The target was an unannotated protein from Actinomycetota.

Target sequence: MPEFRLGRRIAVDFGVARIGIAISSVDGLICSPLATVVNDAQAFENILRLIAENHAFEVYVGLPLNLQGERTRSTELSIEFAKELASLVSVPIRLIDERMSTRAAQGQLLASGKNTKQSKGIIDAAAASLILESALAFEKATGKTPGHDVTEY

Starting minibinder sequence: QSYYESYSDEEAARLFIEDLRFFIEPFKRQIEWLKKNDPGITDEDIDEAKKYFYEMLRPKIEAFLNR

The two are predicted to dock like this:
Amino acid sequence: MPEFRLGRRIAVDFGVARIGIAISSVDGLICSPLATVVNDAQAFENILRLIAENHAFEVYVGLPLNLQGERTRSTELSIEFAKELASLVSVPIRLIDERMSTRAAQGQLLASGKNTKQSKGIIDAAAASLILESALAFEKATGKTPGHDVTEY
Amino acid sequence: QSYYESYSDEEAARLFIEDLRFFIEPFKRQIEWLKKNDPGITDEDIDEAKKYFYEMLRPKIEAFLNR
Repeated sequence: MPEFRLGRRIAVDFGVARIGIAISSVDGLICSPLATVVNDAQAFENILRLIAENHAFEVYVGLPLNLQGERTRSTELSIEFAKELASLVSVPIRLIDERMSTRAAQGQLLASGKNTKQSKGIIDAAAASLILESALAFEKATGKTPGHDVTEY
Repeated sequence: QSYYESYSDEEAARLFIEDLRFFIEPFKRQIEWLKKNDPGITDEDIDEAKKYFYEMLRPKIEAFLNR
């Protein structure tokens, strides 16, 4: 039976300079930017703190594939980041395909978000929010856990 | 929405306000962080972020209003 799980969720948009973090409401009706983390020596510590302080039960990391679904350098860096994060936390880490139907299905949101994509820092946070919206929409529609376990990469 | 349905009016209002504050405070911190750490950030960027933020809150507000 499809079942939408209650609880806060976090999405992570990895970048070489900055990492965007978004969080959901307990009921999964909304999500919004939580923080932008500088990708420096304290990045993992800061992300671990955000996960713990907000009681997130699952974390989603964006998987930036190209249009053909092929892995790029950005893909490899995001996978490596997700694997290291998974080694540091007890909550599941899931990779979310960023190309996906949720961006297309959220066409009106993409049209309004086109202006937010012009903002460097806000684009990072908006991307994390879109990743999280995609995960929530998938689980709402299917009752299944979003994304793929990091061990599959 | 069923999340609020089992609560009294007072408890539902308190939970709703707590959720709004929960999202508002990190958003304020993120805007502050961006102003400090992204020299390319403009007032237009911040205005667009606020607009997006308000639209993202809308379903939560509607769910509470329709309880």

All structures and binding outcomes described here were computational predictions, not measurements.

When p.Leu57Ala was applied to the starting binder, predicted binding went down. The mutation shortened a hydrophobic side chain in helix 2, but neither design could be placed reliably on the target, so no contact explained the decline. The starting design remained the parent, the best design so far and the basis of the next mutant.

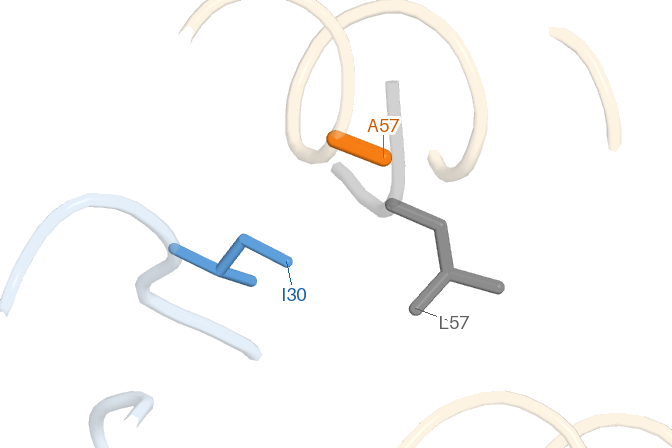
Binder mutation p.Leu57Ala near target Ile30, with the old side chain in gray, the new one in orange and the target residue in blue. Here and below, any dashes link polar atoms that lie close in one sampled model; the text goes by what most predictions agree on, which may be fewer bonds.

In the computational screen, p.Asp38Ser + p.Asp45Asn was predicted to weaken binding. The pair removed negative charges from the binder's connecting loop and helix 2. The binding mode stayed uncertain, leaving the cause unclear, and neither mutation was kept.

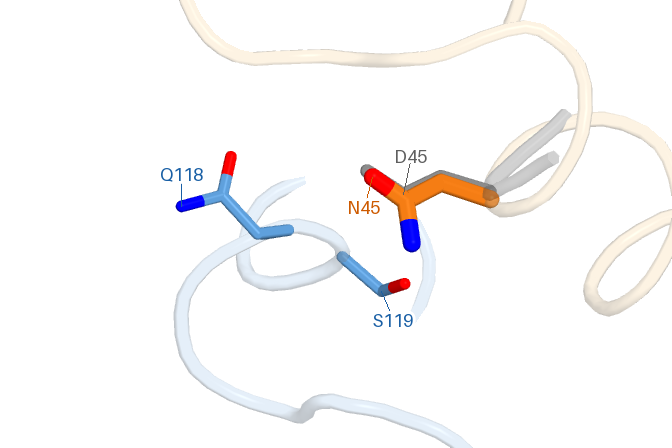
Overlay of p.Asp45Asn near target Gln118 and Ser119.

When p.Asp45Ala + p.Phe53Met was introduced into the parent, modelled binding declined. Helix 2 lost a carboxylate and an aromatic ring, again without a dependable model of the complex to interpret. The parent was unchanged.

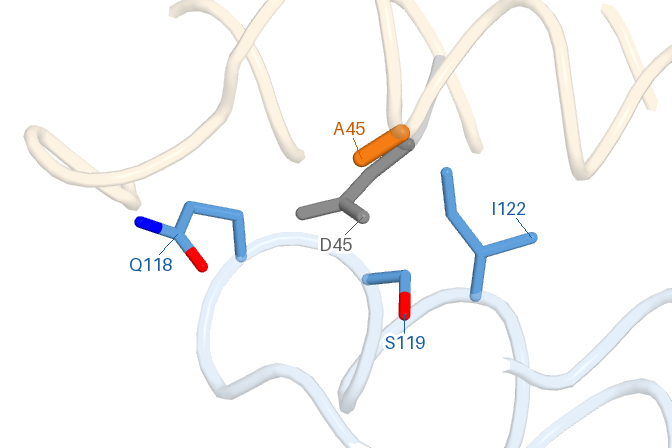
The p.Asp45Ala site with target Gln118, Ser119 and Ile122.

The p.Phe23Met + p.Pro26Ala mutant was expected to bind far more avidly than the parent, and replaced it. A well-defined complex appeared for the first time. In binder helix 1, Met23 lay against target Ile23, Ser24, Ser25, Ile30, Cys31 and Ser32, while binder Ala26 only grazed target Ser32, Pro33 and Leu34. Flexible methionine may have fitted this surface better than a rigid ring, and removing proline may have steadied the helix, but this mutant could not separate the two effects.

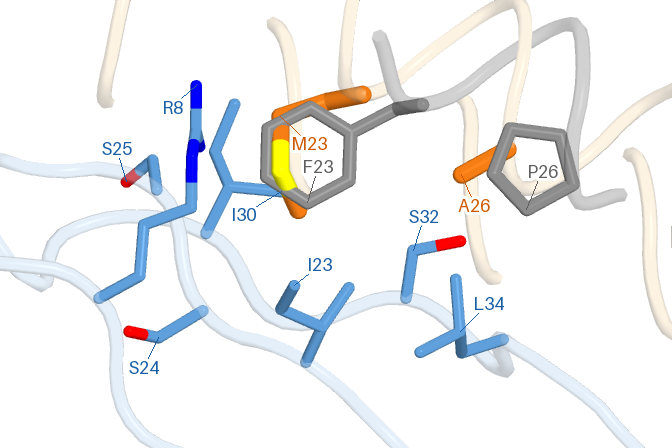
The p.Phe23Met + p.Pro26Ala sites with target Ile23, Ile30, Ser32 and Leu34.

With p.Asp19Ser + p.Ala26Val + p.Leu34Gln + p.Tyr52Phe applied, predicted binding fell sharply, and the set was discarded. In the parent, Asp19 had formed a salt bridge with target Arg8 and a hydrogen bond to the backbone of target Val26. Binder Leu34 had rested on target Gly121, and binder Tyr52 had hydrogen-bonded to target Glu133. The mutant could no longer be positioned with confidence. Loss of the salt bridge was one plausible cause, as was placing valine, a poor helix former, within helix 1.

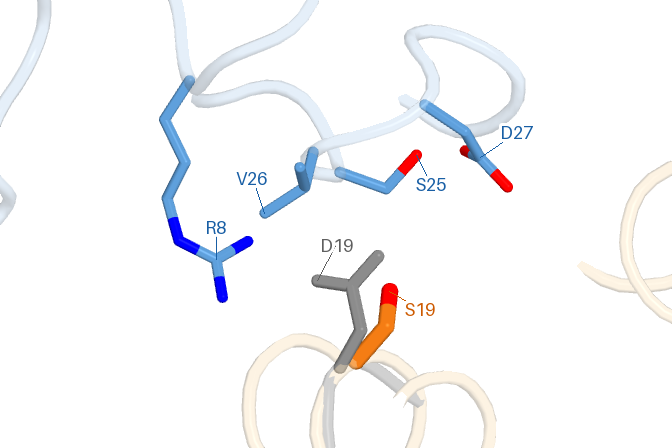
Overlay of p.Asp19Ser near target Arg8, Ser25, Val26 and Asp27.

The p.Pro59Arg mutation was predicted to strengthen binding and was carried forward. Neither residue at this helix 2 position contacted the target consistently, so the benefit may have come from replacing a proline that disturbed the helical backbone. Elsewhere, binder Tyr52 gained packing against target Glu133, while binder Met56 and Leu57 lost contact with target Cys31 and Ile30, respectively.

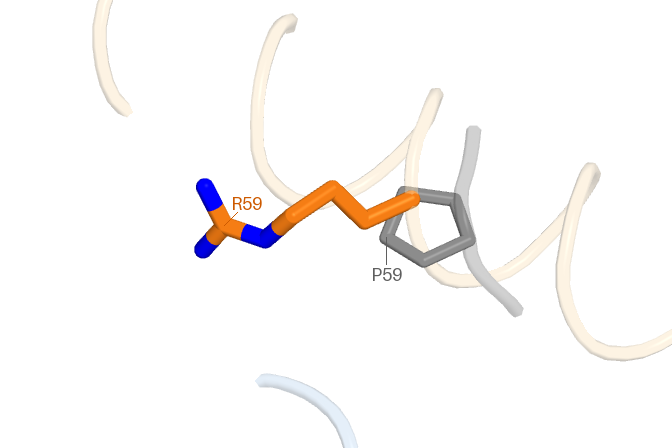
Close-up of p.Pro59Arg, with no target residue near enough to be drawn.

When the reversion p.Met23Phe was introduced, computed binding declined steeply, and Met23 was retained. The ring still reached target Ile23, Ser25, Ile30 and Ser32, but no longer Ser24 or Cys31. The binder shifted, and its Asp19 and Phe27 lost their hydrogen bonds to target Val26 and Ser32, respectively. This isolated a contribution from methionine and suggested that the bulkier ring pushed neighbouring contacts out of alignment.

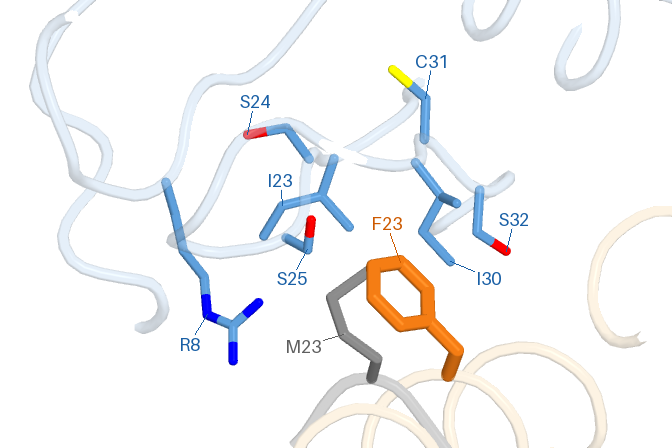
The p.Met23Phe site with target Ile23, Ser24, Ser25, Ile30, Cys31 and Ser32.

The p.Met23Gly + p.Met56Gly mutant was expected to bind much less avidly than the parent and was dropped. It removed both the broad packing of binder Met23 and the contact of binder Met56, in helix 2, with target Ile30. No reliable complex emerged, perhaps because glycine both left hydrophobic surface uncovered and loosened the helices.

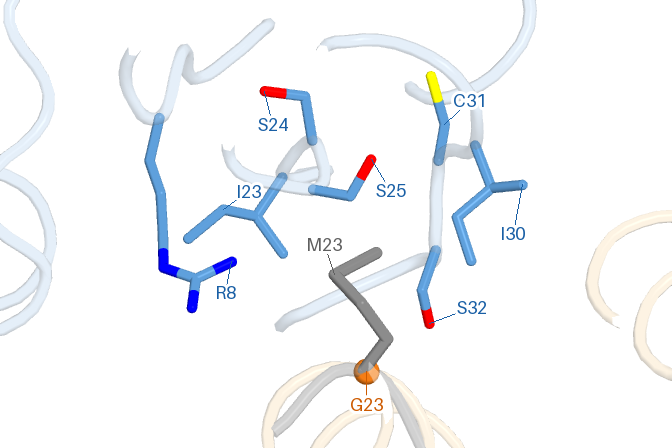
Overlay of p.Met23Gly near target Ile23, Ser24, Ser25, Ile30, Cys31 and Ser32.

Applying p.Leu34Thr lowered predicted binding substantially, so the parent stood. Leucine, late in binder helix 1, had only brushed target Gly121 and Ala125, whereas threonine sat against target Ile122. These contacts did not account for so large a loss, although the weaker helix propensity of β-branched threonine may have contributed.

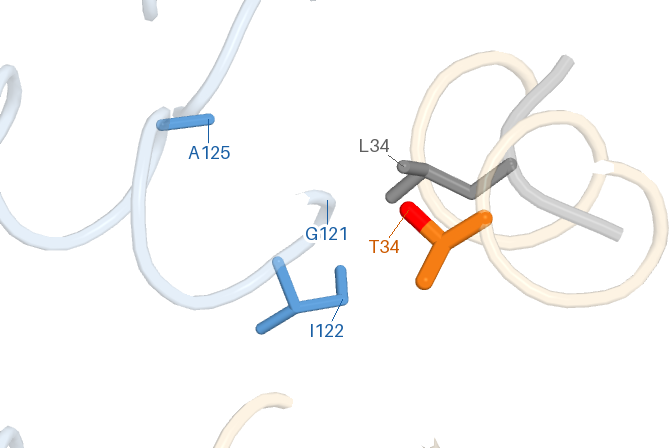
The p.Leu34Thr site with target Gly121, Ile122 and Ala125.

In the screen, p.Asp19Tyr was predicted to weaken binding and was not kept. The salt bridge to target Arg8 disappeared, and the binder adopted a different orientation. There the tyrosine lay against target Pro33 and Ala126 and hydrogen-bonded to target Ser129 and the Cys31 backbone. These new interactions apparently did not compensate for the lost charge pairing.

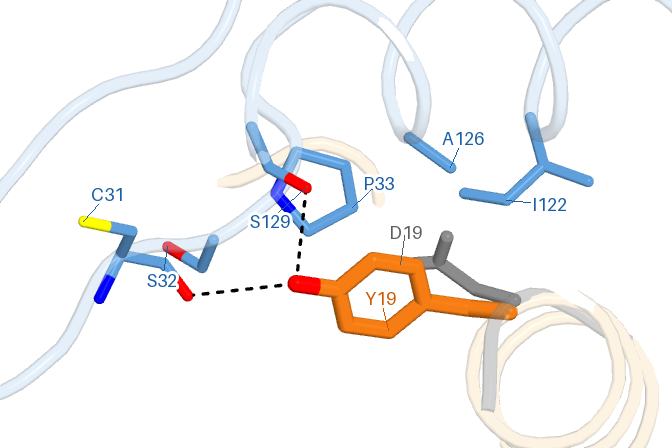
Overlay of p.Asp19Tyr near target Cys31, Pro33, Ala126 and Ser129.

When p.Gln30Phe + p.Lys60Gly was introduced, modelled binding improved, and this mutant became the parent. In helix 1, binder Phe30 gave up the glutamine's hydrogen bond to target Thr36, but kept its packing against Pro33, Leu34 and Ala35 and extended it to Ile122 and Ala125. In helix 2, binder Gly60 lost the lysine's salt bridge to target Asp27, which was now met by binder Tyr3 and Tyr4. Wider coverage of a nonpolar patch was a plausible source of the gain, though neither mutation was tested alone.

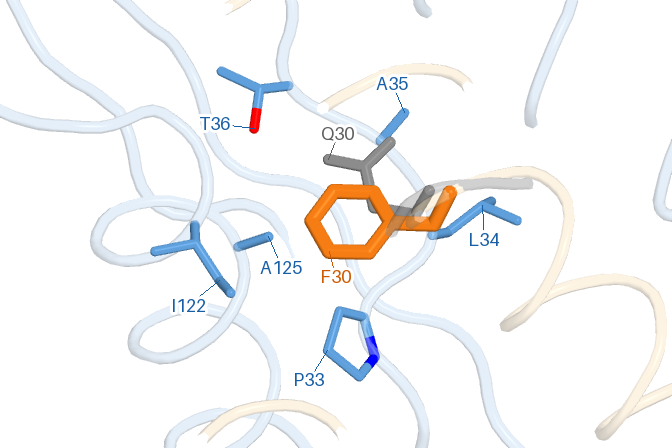
The p.Gln30Phe site with target Pro33, Leu34, Ala35, Thr36, Ile122 and Ala125.

The p.Phe22Leu + p.Ile41Lys mutant was predicted to bind less avidly than the parent and was set aside. Binder Phe22 had rested against target Arg8 and Ile23, whereas the smaller leucine scarcely reached Arg8. In the binder's loop, lysine lost the contact that Ile41 had made with target Ile122. Either loss of packing could have explained the decline.

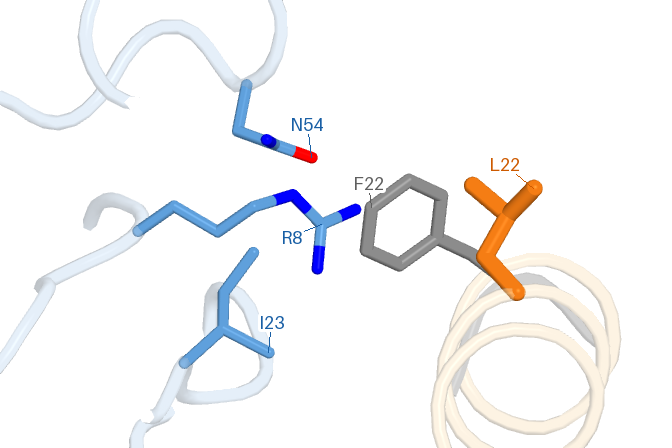
The p.Phe22Leu site with target Arg8, Ile23 and Asn54.

With p.Asp19Glu + p.Ile41Leu applied, computed binding stayed about flat, and the parent was retained. Binder Glu19 preserved the salt bridge to target Arg8 and the hydrogen bond to the Val26 backbone, without the aspartate's close approach to negatively charged target Asp27. Binder Leu41 still met target Ile122, although binder Met56 lost contact with target Ile30. Both conservative replacements thus appeared to preserve the main roles of their positions.

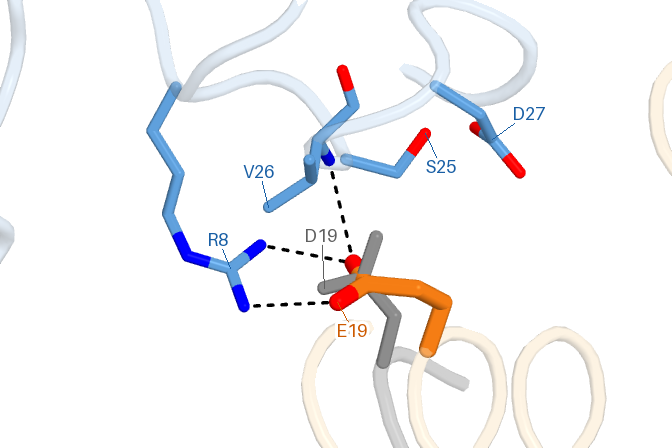
The p.Asp19Glu site with target Arg8, Ser25, Val26 and Asp27.

The p.Met23Ser mutation was predicted to weaken binding greatly and was rejected. Serine made a backbone hydrogen bond to target Ser32 but reproduced none of the methionine's packing, and binder Tyr52 and Met56 also lost contacts. Taken with the phenylalanine and glycine mutants, this suggested that the site required a long, flexible, nonpolar side chain.

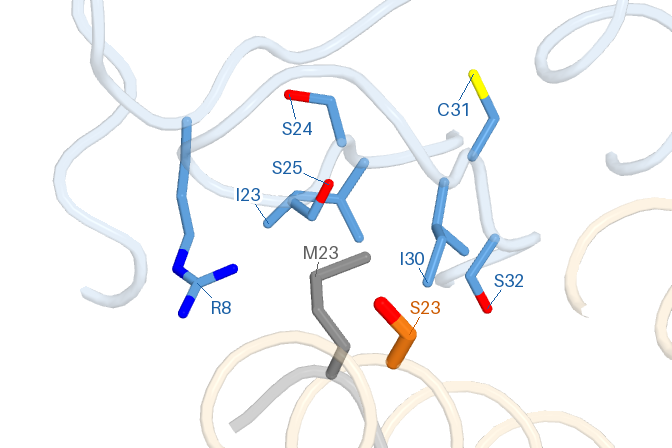
The p.Met23Ser site with target Ile23, Ser24, Ser25, Ile30, Cys31 and Ser32.

When p.Phe22Tyr + p.Phe27Lys + p.Asp38Asn + p.Ile41Thr was introduced, modelled binding declined sharply, and the set was not kept. Binder Tyr22 stayed against target Arg8 and exchanged packing with target Ile23 for a hydrogen bond to Asn54. Binder Lys27 lost the ring's contact with target Pro33. In the binder's loop, Asn38 lost a hydrogen bond to the target Gly121 backbone, and Thr41 no longer held target Ile122. The binder also shifted, separating its Asp45 from target Lys120. Polar groups probably suited the nonpolar sites poorly, but no single mutation could be blamed.

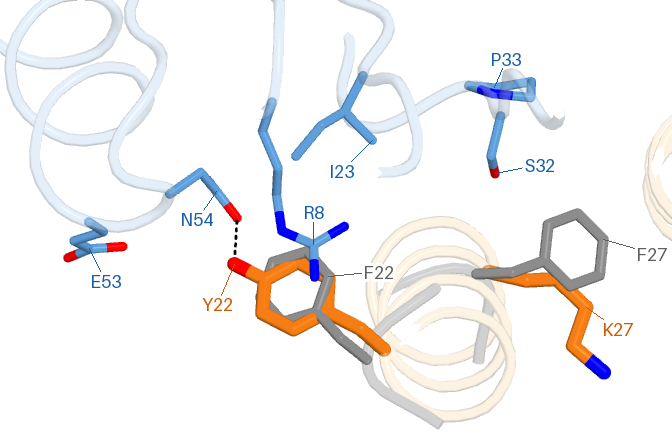
The p.Phe22Tyr + p.Phe27Lys sites with target Arg8, Ile23, Ser32, Pro33 and Asn54.

The p.Ser6Gln + p.Asp19Glu + p.Trp33Glu + p.Tyr52Phe mutant was expected to bind more avidly than the parent and was adopted. Binder Phe52 gave up the hydrogen bond to target Glu133, kept contact with target Pro33 and Ser129, and reached the nonpolar Ala126 and Leu130. Binder Glu19 again paired with target Arg8 while avoiding Asp27. Binder Glu33 lost the tryptophan's contact with target Thr36, and binder position 6 made no lasting contact before or after. Better burial at position 52 and less repulsion at position 19 may have helped. Neither was isolated, however, and each mutation had appeared earlier in a combination that brought no gain.

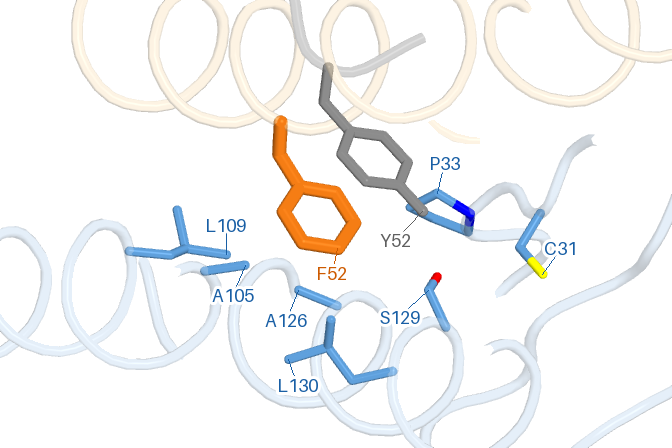
The p.Tyr52Phe site with target Pro33, Ala126, Ser129 and Leu130.

This last mutant was the best design overall, with a confidently modelled interface and predicted binding far stronger than at the start. It carried p.Ser6Gln + p.Asp19Glu + p.Phe23Met + p.Pro26Ala + p.Gln30Phe + p.Trp33Glu + p.Tyr52Phe + p.Pro59Arg + p.Lys60Gly.

Final binder sequence: QSYYEQYSDEEAARLFIEELRFMIEAFKRFIEELKKNDPGITDEDIDEAKKFFYEMLRRGIEAFLNR

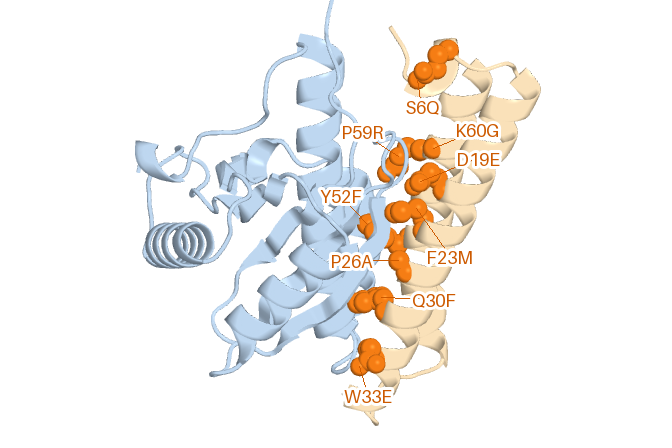
The whole final complex, with the target in pale blue, the binder in pale orange and side chains that differ from the start as orange spheres.

Overall, the predictions favored a largely nonpolar face formed by both binder helices. The clearest preference was for methionine at binder position 23, against target Ile23 to Ser25 and Ile30 to Ser32. Around it, the best design placed phenylalanine at binder position 22, against target Arg8 and Ile23, and at positions 27, 30 and 52, around target Pro33. Leucine was preferred to threonine at binder position 34, beside target Gly121 and Ile122. Among polar contacts, the models favored an acidic residue at binder position 19 to pair with target Arg8, and the final complex also joined binder Tyr4 to target Asp27 and binder Arg59 to target Glu133. The predictions argued against aromatic or very small residues at binder position 23, loss of the charge at position 19 and proline within the helices. Less certainly, because the evidence came from combined mutations, they also disfavored polar or charged replacements at binder positions 27 and 41.